# Fitting an antibody to a tail assembly protein

An asparagine, able to both donate and accept hydrogen bonds, sits in a loop of the target, a tail assembly protein from Alphaproteobacteria. Facing it is an antibody Fv. Every structure and outcome here is computed; nothing has been measured.

Target: MPSLTVCHPAPDGWSTPYVGIPFVDGGRDRAGCDCWGLVHLVYREVIGINLPTYGEISAHDVARVTERIREDSAGAPWLPVTGAPRPFDVLVMRGKPLHVGVMVDAAHVLHVEAATSAVIVPVSRAPQVRWRREGTFRHEALA

Starting design: VH: QVQLQESGPELVKPGASVKISCKASGYTFDYNSTSWVKQSNGKSLEWIGIILSLVVLVNYNQKFKGKATLTVDQASSTAYMQLNSLTSEDSAVYYCVRSDLRDESTDYWGQGTTLTVSS VL: DIVLTQSPSSIYASLGERVTLTCKASQDIDNYLNWFQQKPGKSPKTLIYRANKLKDGVPSRFSGGGSGQDYSLTISSLEFEDIGIYYCLQDMKFPYTFGGGTRLEIK

Backbone model:
């Protein structure tokens, strides 16, 4: 019996274990993550994709991370999303510094900022996100 | 304690298809990835592709698209690779490599499946 | 595709000798470099993951190093059971790719 499937979405509740991870500048594990670190951890653990760590770039220099997402022709290039977001799309947010998160579904983002811990918030209604959206990007392995 | 059991050796004719299985015992299947690797002539190694159990996502080496099809059966905790349109160049040892995506230290190699394609 | 070049292709070394194998990537692979050993007639066994992390149960005489494009595996004191072929593997970018292997023999 064939059992081939190509599957989106992720199983229910995949994102819940990440809520509460504390912010740690340069952090890349469950003991602490910066904003890119949280995206990196989710990609590794949930969908098995090894993203660059961008370890030479501070979490406070998210603009340089965003440039690398768009410019990485040798890695896993990012595709701009013009339609509705899907799970695992990377949301880029304006601010000082620029910020990133990973979409949980079409309406919610998982993210962590300095002086907080990781949370899931609605993109359209949460004050920390709704006015900051710069763009949404999809990893080519998920296209 | 964790063991991967691949299906046994196969002797087949050109043009046929085979389906190789990879079953883990003593391990949960849900957060696993399974990669498949071809070893030719006892030395050359090529990555064929990877399939995830939890989020069923498949990524193939372009060289093997159309040749290999990766699937999982979550009910039996078994990953499969089907090879189509076999030729003598497909004769090799095929390994499955399984790991828990939450713990990079957990990868295990199967014992290998020897495939011989002979006319 | 990312090319991994292993050198030397063969090593003949004495028991107790320090042995170093190298793996050079065609681009920066961000420490997504794994080492594994294949003993004659056996399936491969992973030794090192993430360039320098020793897998549980692997003897401490094995260590991994390097970064960027240049990586190494060191056996601090060669033992008889270390005979085999050593491969590197990058798992940063699809398709994942292997080095050509280094054969290690006792003289």
């Amino acid at each position: 019996m064939p059992s081939l499937t190509v599957c989106h979405p992720a199983p229910d509740g995949w994102s819940t274990p990440y809520v509460g991870i504390p912010f740690v500048d340069g952090g890349r594990d469950r003991a602490g993550c910066d904003c890119w670190g949280l995206v990196h951890l989710v990609y590794r653990e949930v969908i098995g994709i090894n993203l660059p760590t961008y370890g030479e770039i501070s979490a406070h220099d998210v603009a340089r991370v965003t440039e690398r997402i768009r410019e990485d022709s040798a890695g896993a290039p990012w595709l701009p999303v013009t339609g509705a977001p899907r799970p695992f799309d990377v949301l880029v947010m304006r601010g000082k510094p620029l910020h990133v998160g990973v979409m949980v579904d079409a309406a919610h983002v998982l993210h962590v900022e300095a002086a907080t811990s990781a949370v899931i918030v609605p993109v359209s209604r949460a004050p920390q996100v709704r006015w900051r959206r710069e763009g949404t990007f999809r990893h080519e392995a998920l296209a | 304690q964790v063991q991967l059991q691949e299906s046994g050796p196969e002797l087949v004719k050109p043009g046929a298809s085979v389906k190789i299985s990879c079953k883990a015992s003593g391990y949960t299947f849900d957060y696993n990835s399974t990669s498949w690797v071809k070893q030719s002539n006892g030395k050359s190694l090529e990555w064929i592709g990877i399939i995830l159990s939890l989020v069923v996502l498949v990524n193939y080496n372009q060289k093997f698209k159309g040749k290999a099809t990766l699937t999982v059966d979550q009910a039996s905790s078994t990953a499969y690779m089907q090879l189509n349109s076999l030729t003598s160049e497909d004769s090799a040892v095929y390994y499955c490599v399984r790991s828990d995506l939450r713990d990079e230290s957990t990868d295990y190699w199967g014992q290998g499946t020897t495939l011989t394609v002979s006319s | 595709d990312i090319v991994l070049t292993q050198s030397p292709s063969s090593i003949y070394a004495s028991l107790g000798e320090r042995v170093t194998l190298t793996c050079k990537a065609s681009q920066d692979i961000d420490n997504y470099l794994n080492w594994f050993q294949q003993k004659p007639g056996k399936s491969p066994k992973t030794l090192i993951y993430r360039a320098n992390k020793l897998k549980d149960g692997v003897p401490s005489r094995f260590s991994g190093g390097g970064s960027g494009q240049d990586y190494s595996l060191t056996i601090s004191s060669l033992e008889f059971e270390d005979i085999g072929i050593y491969y590197c593997l990058q798992d940063m970018k699809f398709p994942y790719t292997f080095g050509g292997g280094t054969r290690l023999e006792i003289k």

Numbering runs sequentially along each chain. Binder residues are marked heavy or light; all others are the target's. Each variant is built on and compared with the working design, the best so far.

## Around the target's Asn50 loop

Q: Heavy Leu52 rests against Ile47; light Tyr32 touches Asn50 and hydrogen-bonds to His40 and the Leu51 backbone. Does changing heavy leucine 52 to tyrosine and light tyrosine 32 to phenylalanine gain or lose predicted affinity?

A: It loses heavily, and no reliable pose emerges. Removing the light Tyr32 hydroxyl may contribute, though neither substitution is isolated.

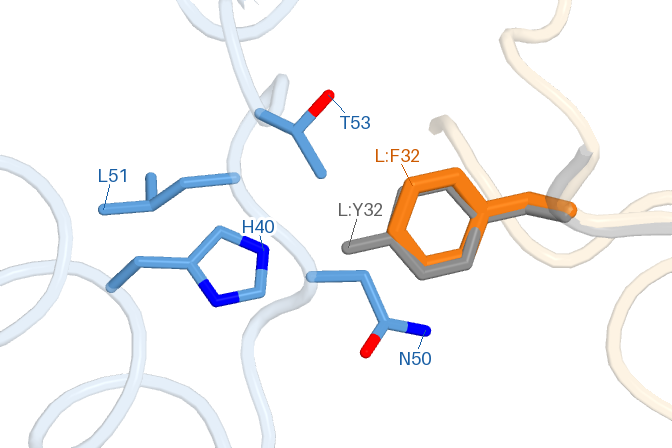
Light tyrosine 32 to phenylalanine, overlaid on the earlier pose, with the old side chain gray, the new orange, and target His40, Asn50 and Leu51 blue. Dashes in these pictures mark polar contacts in a single prediction; the description keeps to bonds found in a majority of the models.

Q: Heavy Val56 pairs backbones with Cys7, heavy Arg102 touches Glu45, and light Lys93 lacks steady contact. Would you expect heavy valine 56 to isoleucine, heavy arginine 102 to serine and light lysine 93 to aspartate to help engagement?

A: No, they should hinder it severely. The binder cannot be placed with confidence, leaving the cause unclear.

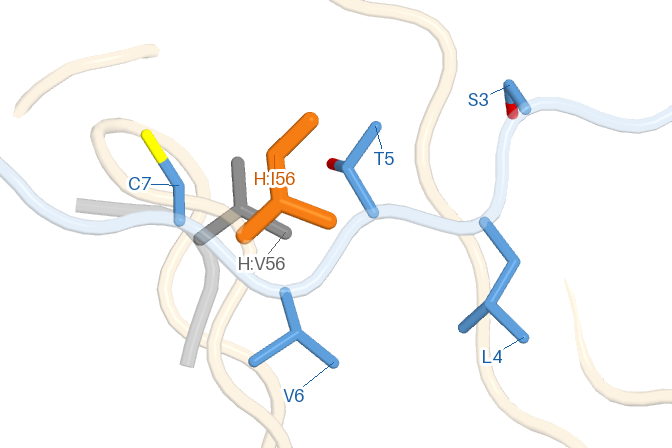
Heavy valine 56 to isoleucine, overlaid on the earlier pose near Val6 and Cys7.

Q: Heavy Leu101 touches Glu45 and Gly48, and its backbone bonds to Arg44; light Met92 grazes Asn50, while light Lys93 is unengaged. With heavy leucine 101 to asparagine, light methionine 92 to leucine and light lysine 93 to arginine, is predicted binding better, worse or the same?

A: Better, and all three carry forward. Heavy Asn101 still meets Glu45 and Gly48, while light Leu92 reaches Pro52, light Arg93 Pro77 and light Phe94 Ala141. This broader packing plausibly outweighs a lost salt bridge between heavy Glu104 and Arg44.

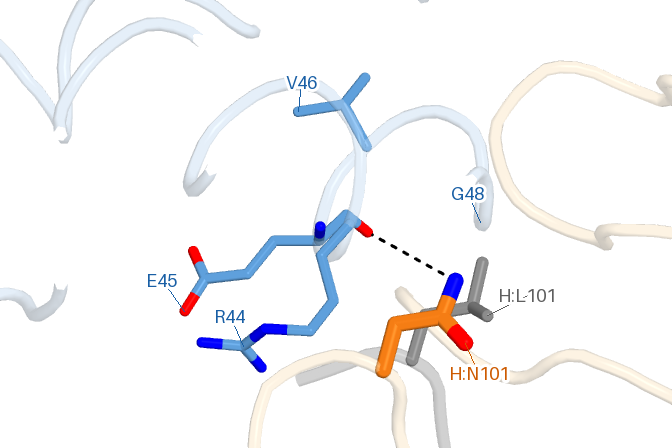
Heavy leucine 101 to asparagine beside Arg44, Glu45 and Gly48.

Q: Heavy Leu52 lies against Ile47 and Gly48; light Arg50 brushes Thr53. Are heavy leucine 52 to tyrosine and light arginine 50 to leucine affinity-enhancing, affinity-reducing or affinity-neutral?

A: Affinity-reducing, in the model. The tyrosine adds no partners, light Leu50 is disengaged, and heavy Val55 loses Ile47, although the Arg44 salt bridge returns. The larger ring may crowd its loop.

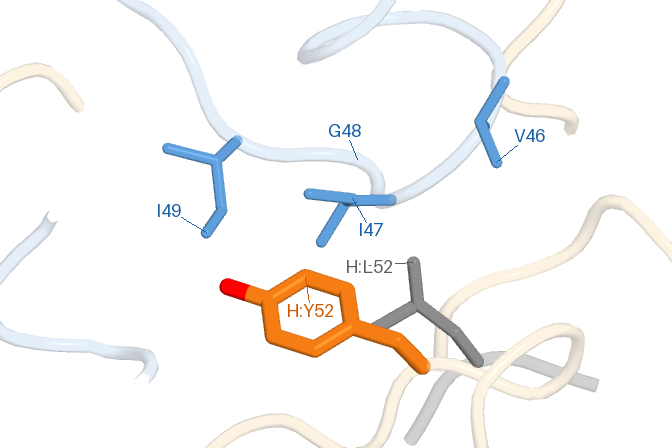
Heavy leucine 52 to tyrosine beside Ile47 and Gly48.

## The heavy loops and the Glu45 helix

Q: Heavy Val58 touches Thr5; heavy Asn101 meets Glu45 and Gly48. Does changing heavy valine 58 to methionine and heavy asparagine 101 to aspartate gain or lose affinity?

A: It loses predicted affinity. The methionine adds Leu4, but the aspartate keeps only Gly48, and heavy Val55 leaves Ala10. Repulsion between the aspartate and Glu45 is a plausible cause.

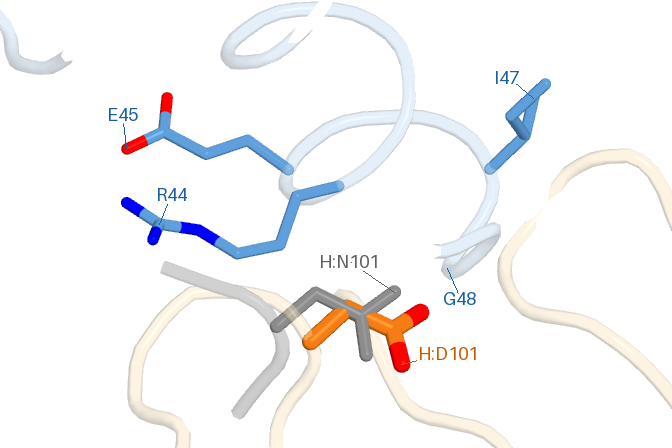
Heavy asparagine 101 to aspartate near Glu45 and Gly48.

Q: Heavy Arg102 contacts Glu45, heavy Asp103 is unengaged, and light Tyr96 skims Gly48 and Asn50. Would you expect heavy arginine 102 to tyrosine, heavy aspartate 103 to glutamate and light tyrosine 96 to asparagine to help?

A: No, they should greatly hinder engagement. Heavy Tyr102 retains Glu45, the other two make no lasting contact, and the binder shifts. Perhaps the light Tyr96 ring supports the earlier arrangement.

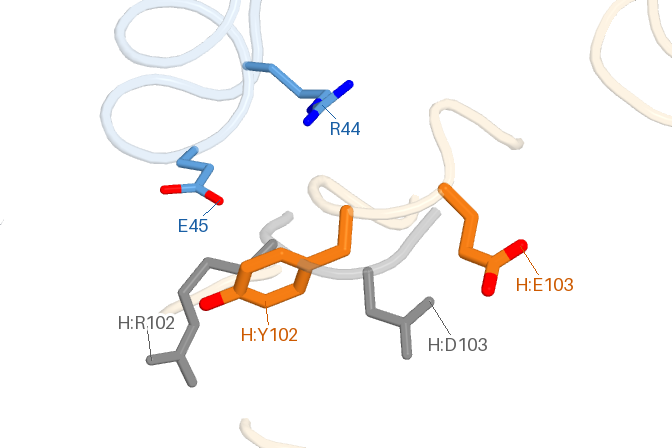
Heavy arginine 102 to tyrosine and heavy aspartate 103 to glutamate near Arg44 and Glu45.

Q: Heavy Tyr31 grazes Glu45 and Val46; heavy Leu57 touches Leu142. With heavy tyrosine 31 to glycine and heavy leucine 57 to phenylalanine, is predicted binding better, worse or the same?

A: About the same, so neither is kept. The phenylalanine adds Ala141, the glycine is out of contact, and heavy Val55 loses Ile47. Gains and losses may cancel.

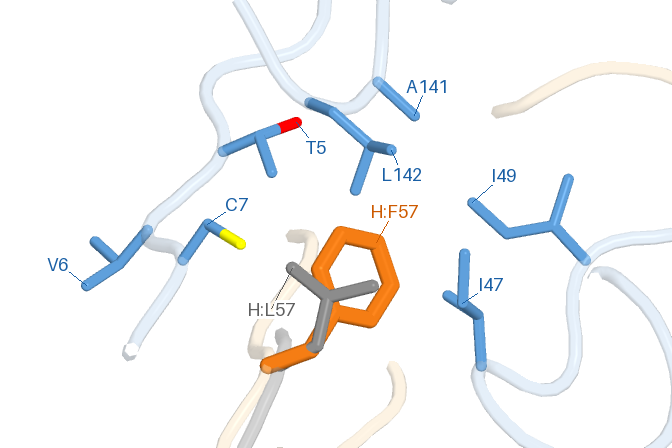
Heavy leucine 57 to phenylalanine near Ala141 and Leu142.

Q: Heavy Asn101 sits against Glu45 and Gly48, and light Leu92 against Pro52. How would you categorise heavy asparagine 101 to threonine with light leucine 92 to asparagine?

A: Strongly affinity-reducing, by prediction. No dependable pose results; a polar side chain may suit the nonpolar Pro52 ring poorly, but either substitution could be responsible.

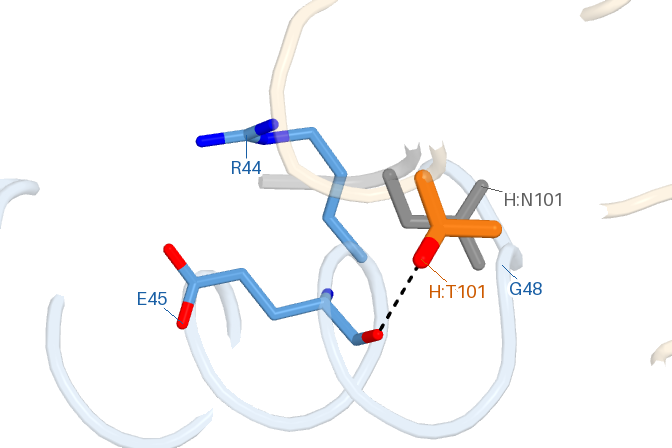
Heavy asparagine 101 to threonine near Arg44, Glu45 and Gly48.

## The target's N-terminal stretch and the light loops

Q: Heavy Val58 touches Thr5; heavy Asp100 has no steady partner. Does changing heavy valine 58 to isoleucine and heavy aspartate 100 to asparagine gain or lose affinity?

A: It gains predicted affinity, and both join the working design. Backbone hydrogen bonds link heavy Ile58 to Val6 and heavy Tyr60 to Leu4, while heavy Asn59 bonds to Thr5. This strand-like pairing may explain the gain.

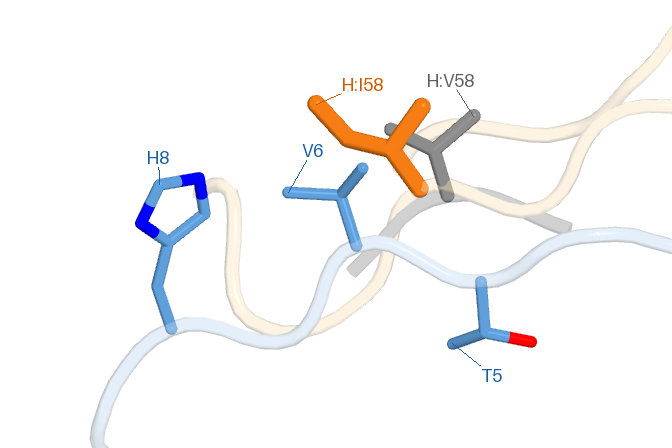
Heavy valine 58 to isoleucine beside Thr5, Val6 and His8.

Q: Heavy Val56 pairs backbones with His8 and touches Ala10; light Leu92 meets Pro52. Would you expect heavy valine 56 to histidine and light leucine 92 to histidine to help?

A: No, engagement should suffer badly. Light His92 retains Pro52, but heavy His56 only brushes Val6, and heavy Ile58 loses its backbone bond, suggesting that the pairing loosens.

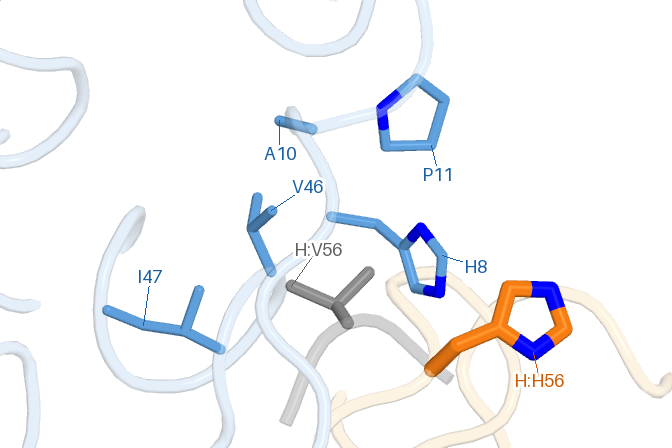
Heavy valine 56 to histidine near His8 and Ala10.

Q: Light Tyr32 engages His40, Asn50 and Leu51; light Tyr96 skims Gly48 and Asn50. With light tyrosine 32 to threonine and light tyrosine 96 to leucine, is predicted binding better, worse or the same?

A: Far worse, with no trustworthy pose. Threonine is probably too short to reproduce the hydrogen bonds of light Tyr32.

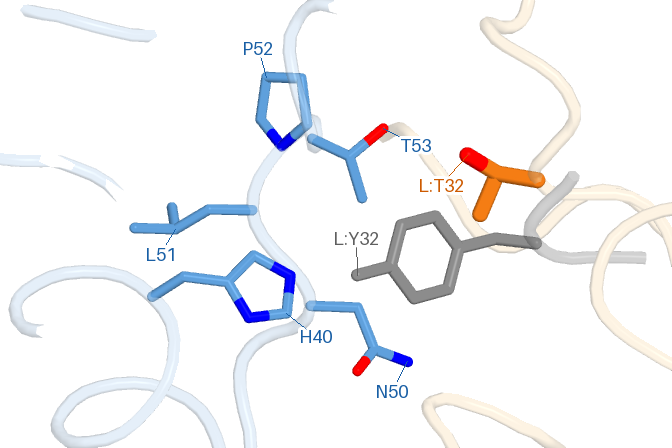
Light tyrosine 32 to threonine near His40, Asn50 and Leu51.

Q: Heavy Leu57 contacts Thr5, Ile47 and Ile49; heavy Asn59 hydrogen-bonds to Ser3, Thr5 and the Leu4 backbone. How would you categorise heavy leucine 57 to tryptophan with heavy asparagine 59 to leucine?

A: Roughly affinity-neutral in the model; neither is kept. The tryptophan reaches Val6, Ile47, Phe88 and Leu142, and the new leucine Leu4 and Ala141. Nonpolar packing seemingly offsets lost hydrogen bonds.

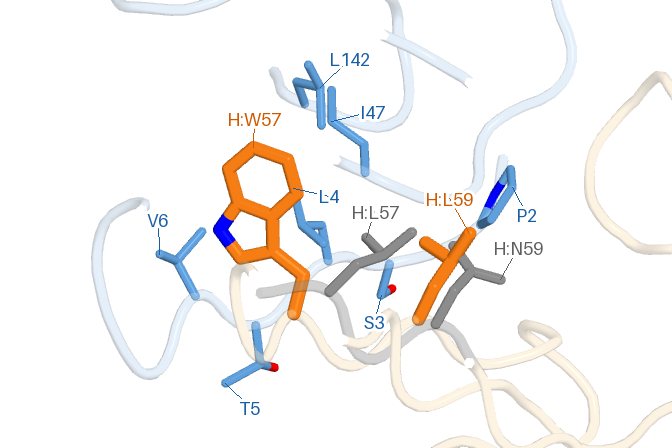
Heavy leucine 57 to tryptophan and heavy asparagine 59 to leucine near Leu4, Val6, Ile47 and Leu142.

Q: Light Leu92 rests on Pro52; light Pro95 grazes Met1 and Ser3. Does changing light leucine 92 to phenylalanine and light proline 95 to asparagine gain or lose affinity?

A: Predicted affinity falls sharply, and placement becomes uncertain. Added bulk or the loss of proline's rigidity could distort this loop.

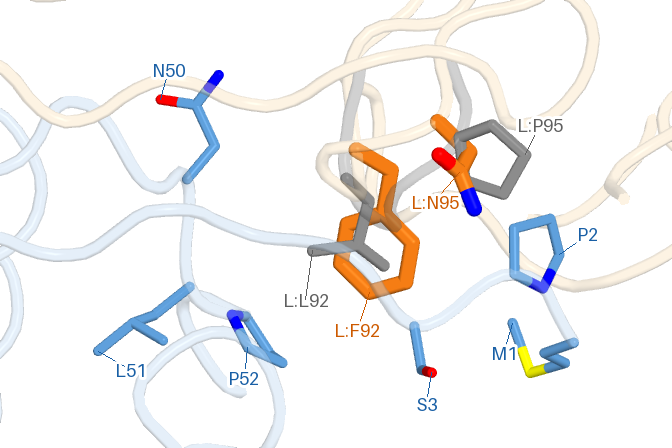
Light leucine 92 to phenylalanine and light proline 95 to asparagine near Met1, Ser3 and Pro52.

## The Ile47 patch and its charged neighbours

Q: Heavy Val56 contacts His8 and Ala10; heavy Glu104 touches Arg44. Would you expect heavy valine 56 to glycine and heavy glutamate 104 to proline to help?

A: No, modelled engagement seems unaffected, and neither is kept. Both residues disengage and the pose moves; the contacts do not explain this tolerance.

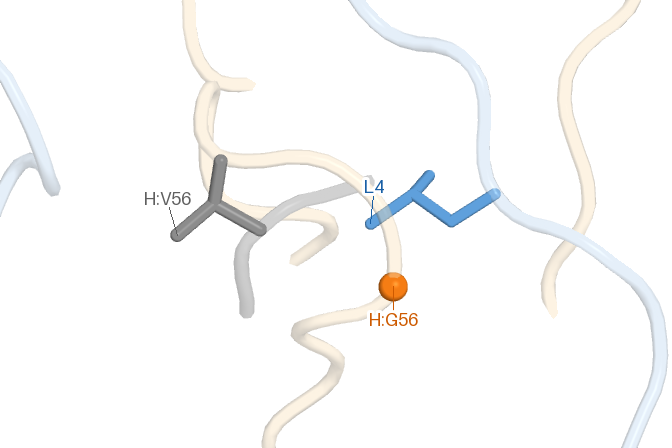
Heavy valine 56 to glycine near Leu4, with the old binder overlaid on the new pose.

Q: Heavy Leu52 touches Ile47; heavy Leu57 contacts Thr5, Ile47 and Ile49. With heavy leucine 52 to serine and heavy leucine 57 to phenylalanine, is predicted binding better, worse or the same?

A: Better, and both carry forward. The serine only grazes Ile47, while the phenylalanine spans Ile47, Ile49, Ala141 and Leu142. Heavy Leu54 and heavy Val55 gain Val46, though hydrogen bonds to Ser3, Thr5 and Val6 disappear. The earlier variant with this phenylalanine is neutral, so context probably matters; the serine may make room.

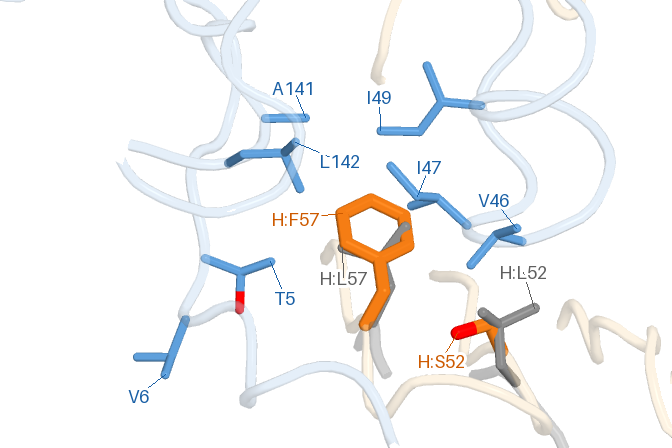
Heavy leucine 52 to serine and heavy leucine 57 to phenylalanine near Ile47, Ile49, Ala141 and Leu142.

Q: Heavy Arg102 forms a salt bridge with Glu45 but lies against the like-charged Arg30; heavy Glu104 bridges to Arg44. How would you categorise heavy arginine 102 to threonine with heavy glutamate 104 to proline?

A: About affinity-neutral, as computed; neither is kept. The threonine touches Glu45 and the proline skims Arg44. Relief from repulsion may balance the lost bridges.

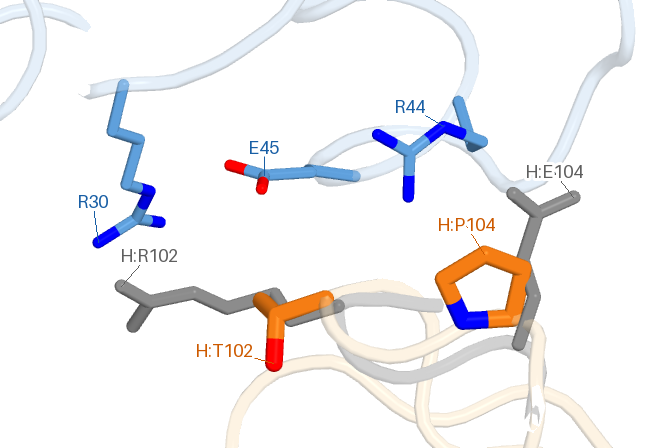
Heavy arginine 102 to threonine and heavy glutamate 104 to proline near Arg30, Arg44 and Glu45.

Q: Heavy Val56 touches His8, heavy Ser99 is unengaged, and heavy Arg102 meets Arg30 and Glu45. Does changing heavy valine 56 to leucine, heavy serine 99 to threonine and heavy arginine 102 to threonine gain or lose affinity?

A: Neither; predicted affinity is roughly conserved, and the working design stands. Heavy Leu56 pairs backbones with His8, heavy Thr99 stays unengaged, and heavy Thr102 touches Glu45. Backbone bonds to Leu4 and Val6 return, apparently without net benefit.

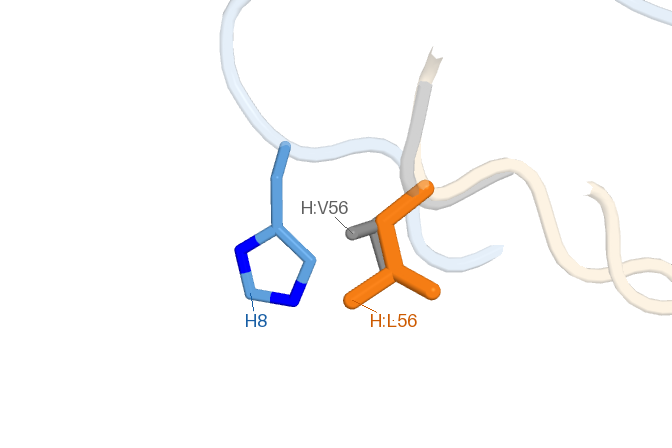
Heavy valine 56 to leucine beside His8.

## The whole interface

The best design, predicted to bind far better than the start, carries heavy Ser52, Phe57, Ile58, Asn100 and Asn101, with light Leu92 and Arg93.

Final design: VH: QVQLQESGPELVKPGASVKISCKASGYTFDYNSTSWVKQSNGKSLEWIGIISSLVVFINYNQKFKGKATLTVDQASSTAYMQLNSLTSEDSAVYYCVRSNNRDESTDYWGQGTTLTVSS VL: DIVLTQSPSSIYASLGERVTLTCKASQDIDNYLNWFQQKPGKSPKTLIYRANKLKDGVPSRFSGGGSGQDYSLTISSLEFEDIGIYYCLQDLRFPYTFGGGTRLEIK

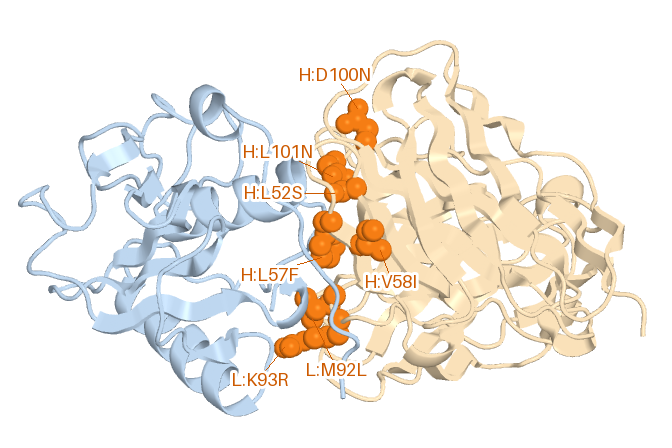
The final complex, with the target pale blue, the binder pale orange and the changed side chains as orange spheres.

Because substitutions come in groups, individual preferences are inferred. The predictions favor nonpolar heavy residues 54, 55 and 57 over the patch around Val46 and Ile47, especially heavy Phe57 paired with a small heavy Ser52. They also favor neutral heavy Asn101 beside Glu45, light Tyr32 bonding to His40 and Leu51, and aliphatic light Leu92 on Pro52. Light Asp30 and light Asp91 hydrogen-bond to Thr53 and Asn50 but are never varied. The salt bridges at heavy 102 and 104 appear dispensable.

The predictions disfavor variants with tyrosine at heavy 52, histidine or isoleucine at heavy 56, or aspartate or threonine at heavy 101, and those that replace light Tyr32, Leu92, Pro95 or Tyr96.